# Nanobody variants against Peptidase S16

The target was Peptidase S16 from Alphaproteobacteria.

Target sequence: MTTSPVVAADTLSPTIPVFPLSGALLLPRGELPLHIFEQRYRDMVRDSASAHGLIGMIQPTEPEWTSERPDLYRIGCVGRVSGLRETDDGRYYLTLIGLCRYSVVEELPMAHGYREVVANYEHFLSDLDPPPPSGANREELLAALRNYLDARELETDWTQIGGVDEETLINALAMMCPFDPREKQALLEAPSLAERSEALIALFKMGGMIASGDGPSLLQ

Starting nanobody: EVQLVESGGGVVQPGRSLRLSCAASGFTLSVHSMHWVRQAPGKGLEWIGNIWPFNIARYNPSLKSLVTISRDDSTNTLYLQMNSLRAEDTAIYYCARELGNLGFFIGPLDYWGKGTLVTVSS

Predicted complex (target, then binder):
Amino acid sequence: MTTSPVVAADTLSPTIPVFPLSGALLLPRGELPLHIFEQRYRDMVRDSASAHGLIGMIQPTEPEWTSERPDLYRIGCVGRVSGLRETDDGRYYLTLIGLCRYSVVEELPMAHGYREVVANYEHFLSDLDPPPPSGANREELLAALRNYLDARELETDWTQIGGVDEETLINALAMMCPFDPREKQALLEAPSLAERSEALIALFKMGGMIASGDGPSLLQ
Amino acid sequence: EVQLVESGGGVVQPGRSLRLSCAASGFTLSVHSMHWVRQAPGKGLEWIGNIWPFNIARYNPSLKSLVTISRDDSTNTLYLQMNSLRAEDTAIYYCARELGNLGFFIGPLDYWGKGTLVTVSS
């Protein structure tokens, strides 16, 4: 019989602008705050906000500075623009709300100064619904996280973490932690929440890549 | 419009505790890295610490035993708890939002509150 994923797919644009950003990851129902300052991406945000309100996050396979148009990974995640605010000098602040992962079918000829792709959502339509309990080992995840944070001299209120639902915890950790781009891509492409959790556990045990310092520059 | 409003400052005796608040509007506090910074009279800015999603926090080592940063997502409010206050803790206390797309990535502070004055005095 016809399934609800087909109906849900009708709400997603088959053509989306993409924001290639190495190390940035969006997952379903995740929130990714963005500061948009480059002209081409300001145009992208303006055009998207006037149309479907969608932006596809995706990583390039090489860092952005290595070429004018680096190749893209095959899988990204589309987000809906939320909380859009334009500054006096034309920059944007916004939050992307993750909807659904997609695969790139083809990249369109550049017409607007930013990249656009034909997206296929069919293998990822389950992303549109919150997943059922996965059986992920929450205790092992939290133990690995504790060791990871301790090694970095980071502290948290463990009682508050205990109350966070499974998907929110796993996906937010995947998005926020400073894993390298290949590790981020593996987390994105994990076929289930339980497998993403196992990948996080492994990455926490290995320590991952850390950007560290005593604090931000306080110059005004 | 992004706004940060600190409160809870005032005159307090040495040895006492004080909790400062920072009410945020125009953005979701819980998905940003937020900072507390202070400036004592005649001194430069001193970073106190920051907090990421899930209340993951890092502190200035010289202040670590005296302060705790927390947030309340339901009220979109950031807090600084200070204990065992000393005269040298007299300062204007600011909250600030870090500009950035990645949780542990450290970026510049793009929005600041106006500050709240704490005076520790007998």

Every structure and every effect on binding described here was predicted by computation, not measured.

Mutant 1. Swapping the binder's Asn101 to Gly in CDR3 (numbering is sequential along each chain) left the prediction about level with the starting design, which remained the reference. Asn101 had only grazed target Leu21, Leu32, Pro33 and Leu34, so there was probably little to lose. Glycine still brushed Pro33, and binder Leu102 settled against target Leu32.

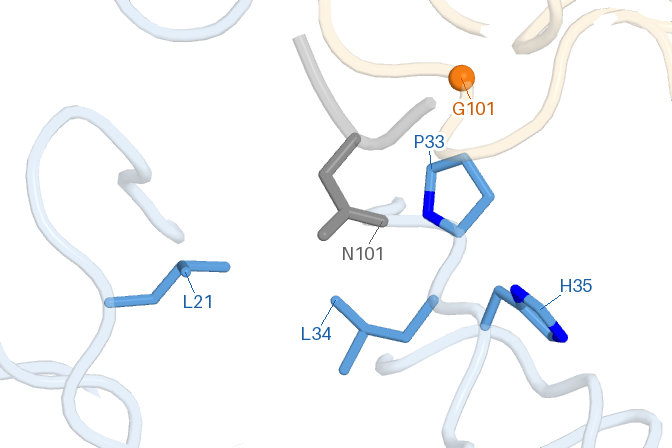
Asn101 to Gly, with the old side chain gray, the new residue orange, and target Leu21, Pro33, Leu34 and His35 blue. Here and below, any dashes link polar atoms that lie close in one sampled model; the text follows the consensus of the predictions, so the two can differ.

Mutant 2. Leu99 to Thr, also in CDR3, was neither favored nor disfavored by the calculation and was dropped. Leucine had rested against His35 on a target strand, whereas the shorter threonine found no lasting partner. Binder Phe54 meanwhile traded target Leu173 for Thr168.

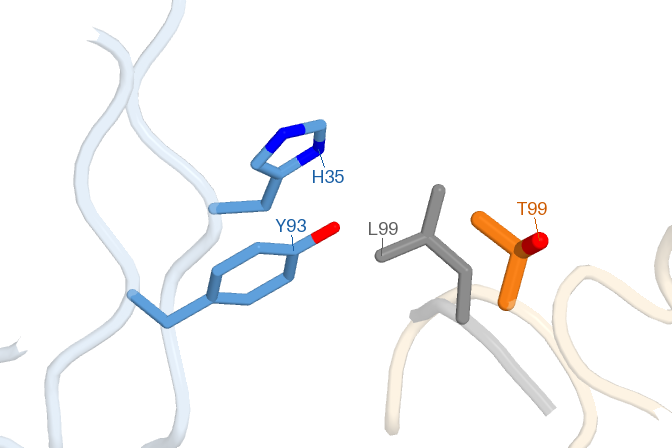
Leu99 to Thr, with target His35 and Tyr93.

Mutant 3. Pro53 to Gln in CDR2 came out ahead in the prediction and became the reference. Proline had lain against target Met176, while glutamine only skimmed Ala172 and Met176, so the contacts did not explain the gain. Removing proline's backbone constraint may have helped the loop settle.

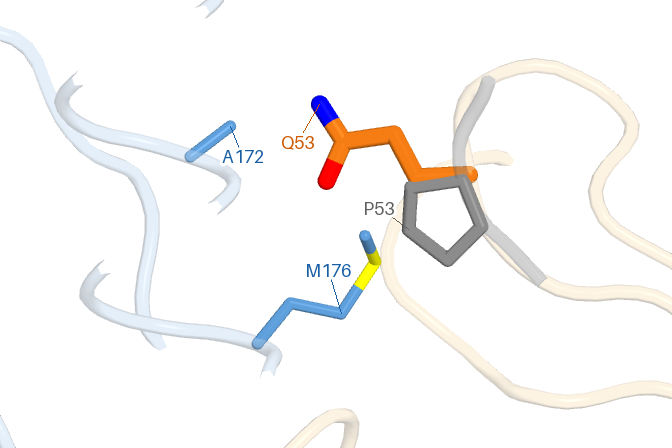
Pro53 to Gln, with target Ala172 and Met176.

Mutant 4. His32 to Phe in CDR1, together with Ala57 to Ile in CDR2, was predicted to weaken binding, and neither swap was kept. Phe32 still met target Pro33, and Ile57 retained the backbone hydrogen bond with target Glu155. Binder Phe104 even gained one with target Met176, leaving the setback unexplained.

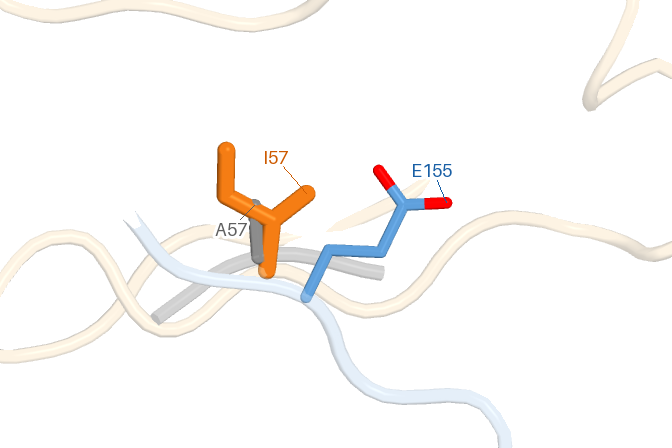
Ala57 to Ile, with target Glu155.

Mutant 5. Asn55 to Ser in CDR2 made little difference to the prediction, and the reference stood. Both small polar residues hydrogen-bonded to target Gln160, which suggested that either could fill this role.

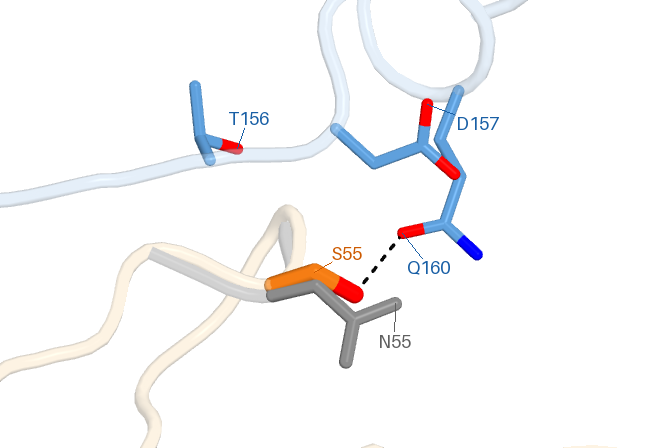
Asn55 to Ser, with target Thr156, Asp157 and Gln160.

Mutant 6. With His32 to Tyr, the calculation came out about even, so the reference stayed. The new ring leaned on target Pro33 as the old one had, a common pairing of aromatic side chains with proline. Elsewhere, binder Phe104 lost contact with target Tyr148.

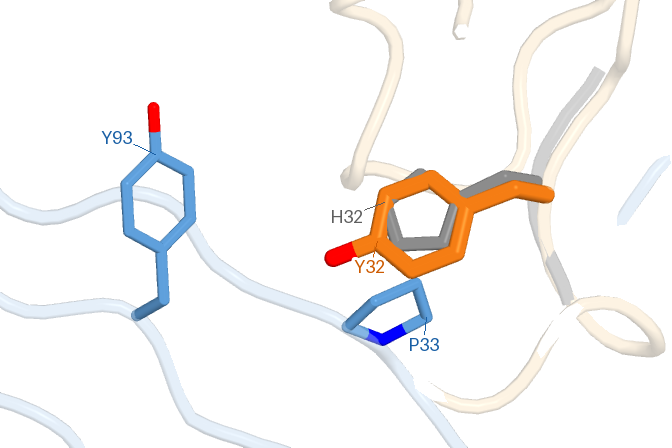
His32 to Tyr, with target Pro33 and Tyr93.

Mutant 7. Phe54 to Val in CDR2 and Leu102 to Val in CDR3 together came out behind in the prediction and were dropped. Phe54 had filled a largely helical, hydrophobic target pocket lined by Ile161, Val164, Leu169, Ala172 and Met176. Val54 kept only the backbone hydrogen bond to target Thr156. Val102 loosened from target Ala24, and binder Phe104 lost target Leu149. Reduced nonpolar packing was the likely cost, though either swap could have contributed.

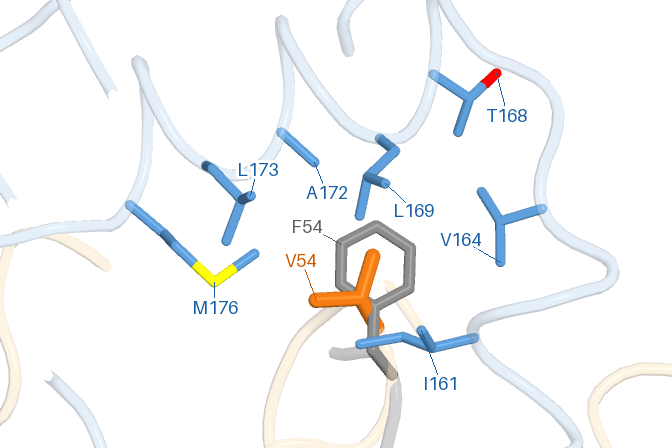
Phe54 to Val, with target Ile161, Val164, Thr168, Leu169, Ala172, Leu173 and Met176.

Mutant 8. Phe54 to Leu was predicted to strengthen binding and joined Gln53 in the reference. Leucine preserved the bond to target Thr156 and all of phenylalanine's pocket contacts, and it also reached target Leu173. Its flexible side chain may have fitted this aliphatic pocket better than a flat ring.

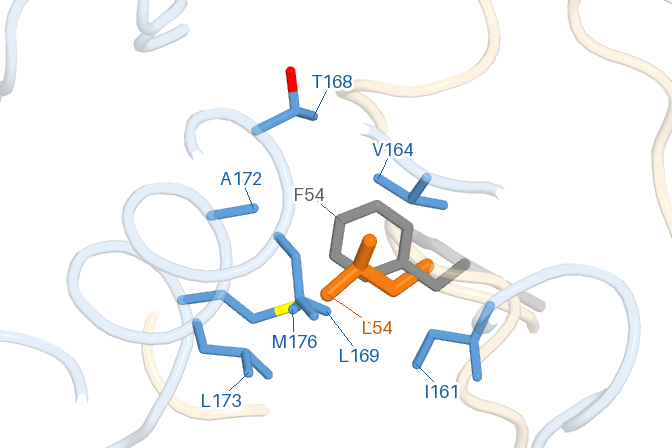
Phe54 to Leu, with target Ile161, Val164, Thr168, Leu169, Ala172, Leu173 and Met176.

Mutant 9. His32 to Tyr combined with Asn55 to Ser was favored by the calculation, and both were carried forward. Their target partners did not change: Tyr32 lay against Pro33, while Ser55 hydrogen-bonded to Gln160 and, through its backbone, to Thr156. Each swap had been neutral alone, before Leu54 was present. Small effects may have added up or depended on that leucine, but the contacts did not show why.

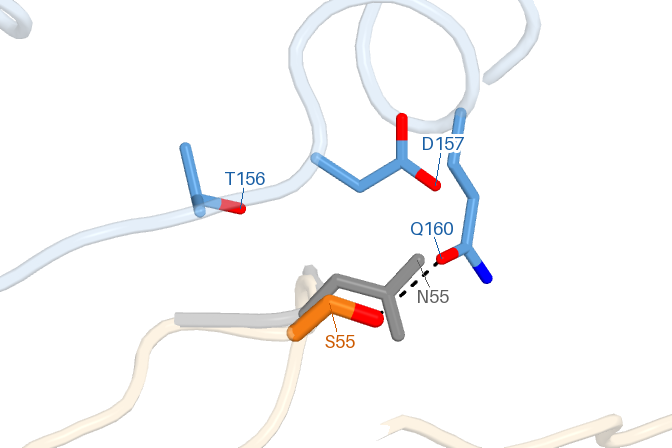
Asn55 to Ser, with target Thr156, Asp157 and Gln160.

Mutant 10. Leu54 to Val, paired with Tyr111 to Asn in CDR3, fell far behind the reference in the prediction. Val54 held the bond to target Thr156 but reached only Ile161 in the pocket. Asn111 lost the aromatic contact with target Tyr93, and the binder shifted on the target. Loosening two separate patches at once plausibly accounted for the large drop.

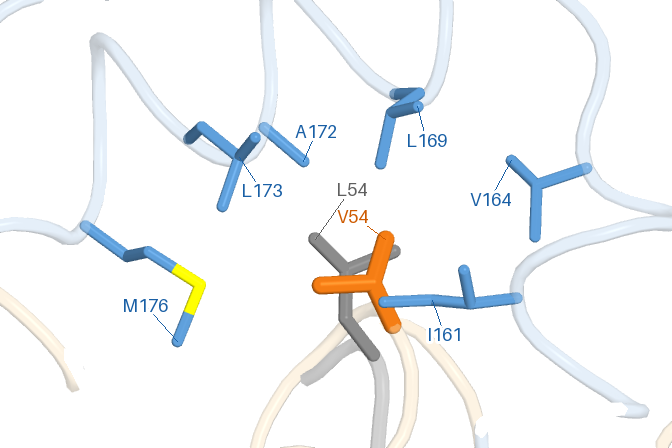
Leu54 to Val, with target Ile161, Val164, Leu169, Ala172, Leu173 and Met176.

Mutant 11. Ser55 to Asp and Arg58 to Lys, both in CDR2, were strongly disfavored as a pair by the calculation and were discarded. Ser55 had bonded to target Thr156 and Gln160, and Arg58 had lain along target Leu154. The mutant could not be placed reliably, so its contacts were unknown. Repulsion between the new aspartate and target Asp157 was one possible cause, and poorer packing by lysine another.

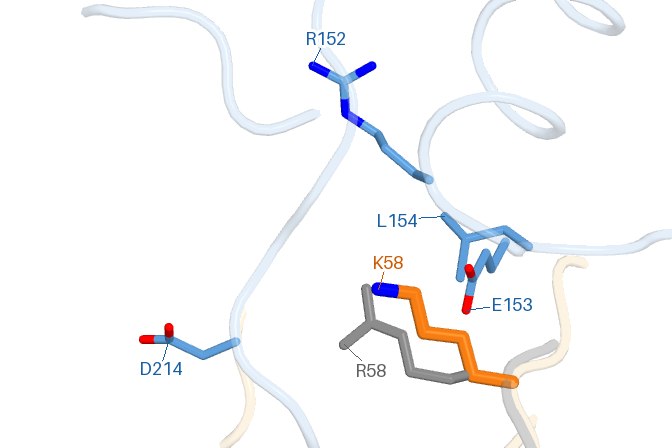
Arg58 to Lys, laid onto the reference pose, with target Arg152, Glu153, Leu154 and Asp214.

Mutant 12. Leu54 to Ile was predicted to weaken binding, so leucine stayed. Isoleucine kept the bond to target Thr156 and contact with Ile161, Leu173 and Met176, but gave up Val164, Leu169 and Ala172. Since the two residues are isomers, shape seemed responsible: branching next to the backbone, as valine also does, apparently left part of the pocket unfilled.

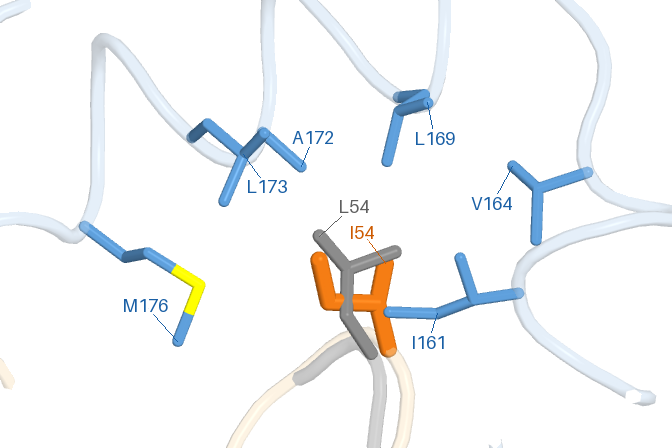
Leu54 to Ile, with target Ile161, Val164, Leu169, Ala172, Leu173 and Met176.

Mutant 13. Leu99 to Glu roughly tied with the reference in the prediction and was not adopted. Leucine had touched target His35 and Tyr93. Glutamate lost Tyr93 but stayed against His35 and hydrogen-bonded to it, perhaps an even trade.

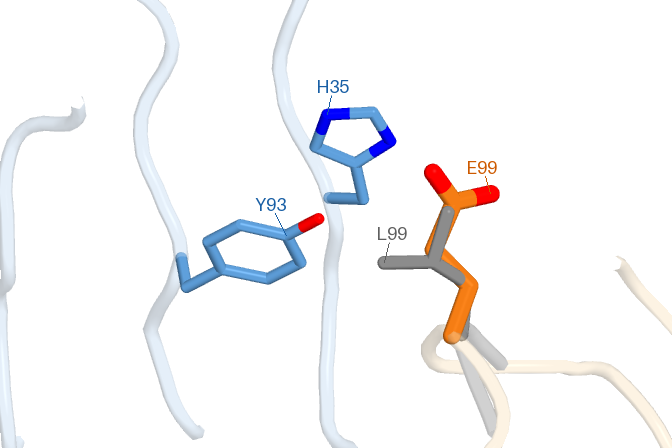
Leu99 to Glu, with target His35 and Tyr93.

Mutant 14. Leu54 to Val, this time with Pro108 to Ala in CDR3, was predicted to weaken binding greatly and was set aside. No dependable model of the complex emerged. Valine presumably underfilled the pocket again. Pro108 had made no persistent target contact but may have shaped its loop; its share of the loss could not be separated.

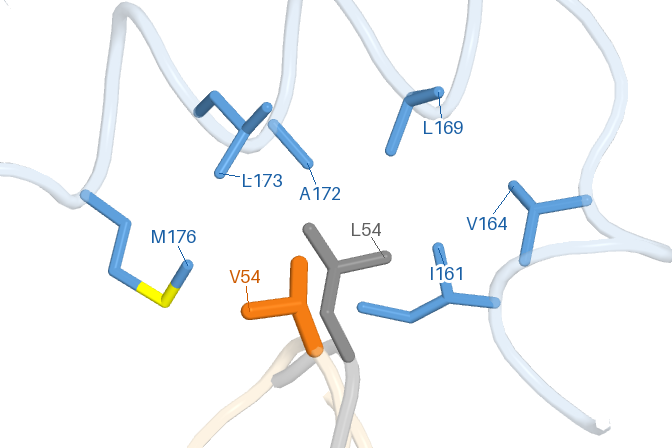
Leu54 to Val, laid onto the reference pose, with target Ile161, Val164, Leu169, Ala172, Leu173 and Met176.

Mutant 15. Tyr32 to Ser was disfavored by the calculation, and tyrosine was retained. Serine lost target Pro33 and found no replacement. Histidine, phenylalanine and tyrosine had all made that contact, suggesting that a ring supplied reach and surface that serine lacked.

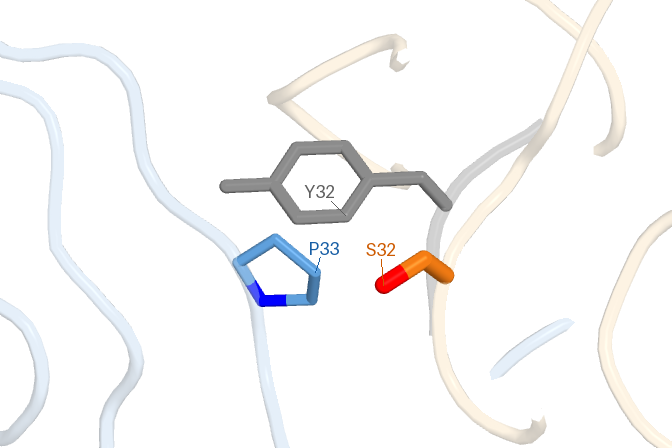
Tyr32 to Ser, with target Pro33.

Mutant 16. Tyr32 to Ile, along with Ile56 to Ser in CDR2, came out far behind the reference in the prediction. The binder's placement was too uncertain to assign contacts. The swaps removed both the ring beside target Pro33 and the nonpolar side chain covering target Leu149 and Leu154, and either loss could have mattered.

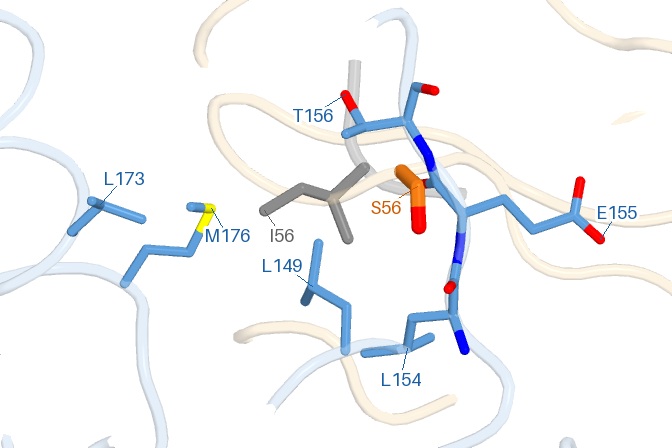
Ile56 to Ser, laid onto the reference pose, with target Leu149, Leu154, Glu155, Thr156, Leu173 and Met176.

Mutant 17. Leu54 to Phe with Ile56 to Leu was heavily disfavored by the calculation, leaving the reference unchanged. Phe54 matched leucine's pocket contacts, while Leu56 kept target Leu149 but left Leu154 for Thr156 and Met176. Binder Ser55 lost its backbone bond to Thr156, although binder Phe104 and Phe105 picked up target Tyr148 and Pro178, respectively. Phenylalanine had already trailed leucine at position 54, and Leu56 may have added to that cost by disturbing CDR2.

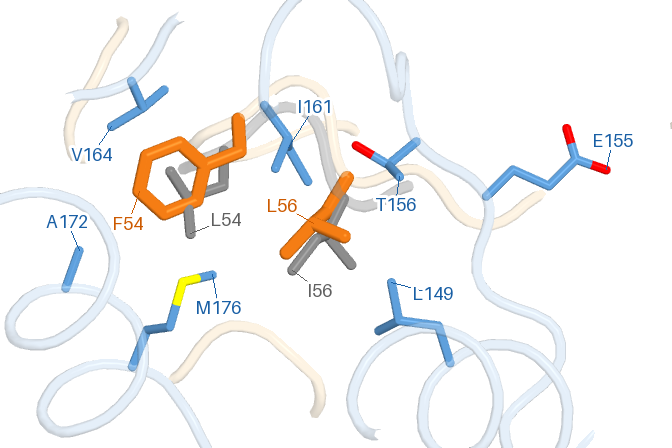
Leu54 to Phe and Ile56 to Leu, with target Leu149, Glu155, Thr156, Ile161, Val164, Ala172 and Met176.

The best design overall was mutant 9, carrying His32 to Tyr, Pro53 to Gln, Phe54 to Leu and Asn55 to Ser. It came out far ahead of the start in the prediction, and its interface was modelled with moderate confidence.

Final nanobody: EVQLVESGGGVVQPGRSLRLSCAASGFTLSVYSMHWVRQAPGKGLEWIGNIWQLSIARYNPSLKSLVTISRDDSTNTLYLQMNSLRAEDTAIYYCARELGNLGFFIGPLDYWGKGTLVTVSS

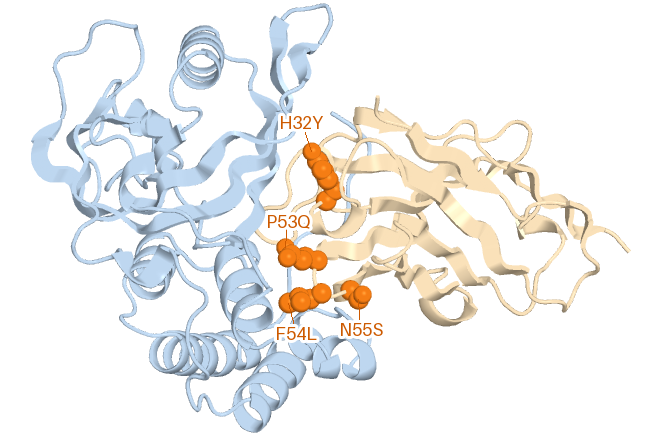
The final complex, with the target pale blue, the binder pale orange and the side chains that differ from the start as orange spheres.

Against this target, the predictions favored an interface built around CDR2. Binder position 54 did best with leucine in the hydrophobic pocket, ahead of phenylalanine and isoleucine, and every mutant containing valine there fell behind. Glutamine was preferred to proline at 53, and a small, neutral hydrogen-bonding residue suited 55. Ile56 covered target Leu149 and Leu154, and Arg58 also met Leu154. Replacing either, or placing aspartate at 55, looked risky, though only paired swaps tested this.

Outside CDR2, the calculation favored a ring at binder position 32 against target Pro33, with tyrosine doing best alongside Ser55, while positions 99 and 101 tolerated the swaps tried. The final model also set binder Tyr111 against target Tyr93, binder Phe104 against target Leu154, Met176, Cys177 and Pro178, and binder Lys64 in a salt bridge with target Glu155, although none was tested alone. The clearest things to avoid, by these predictions, were a side chain branched next to the backbone at 54 and a small polar one at 32.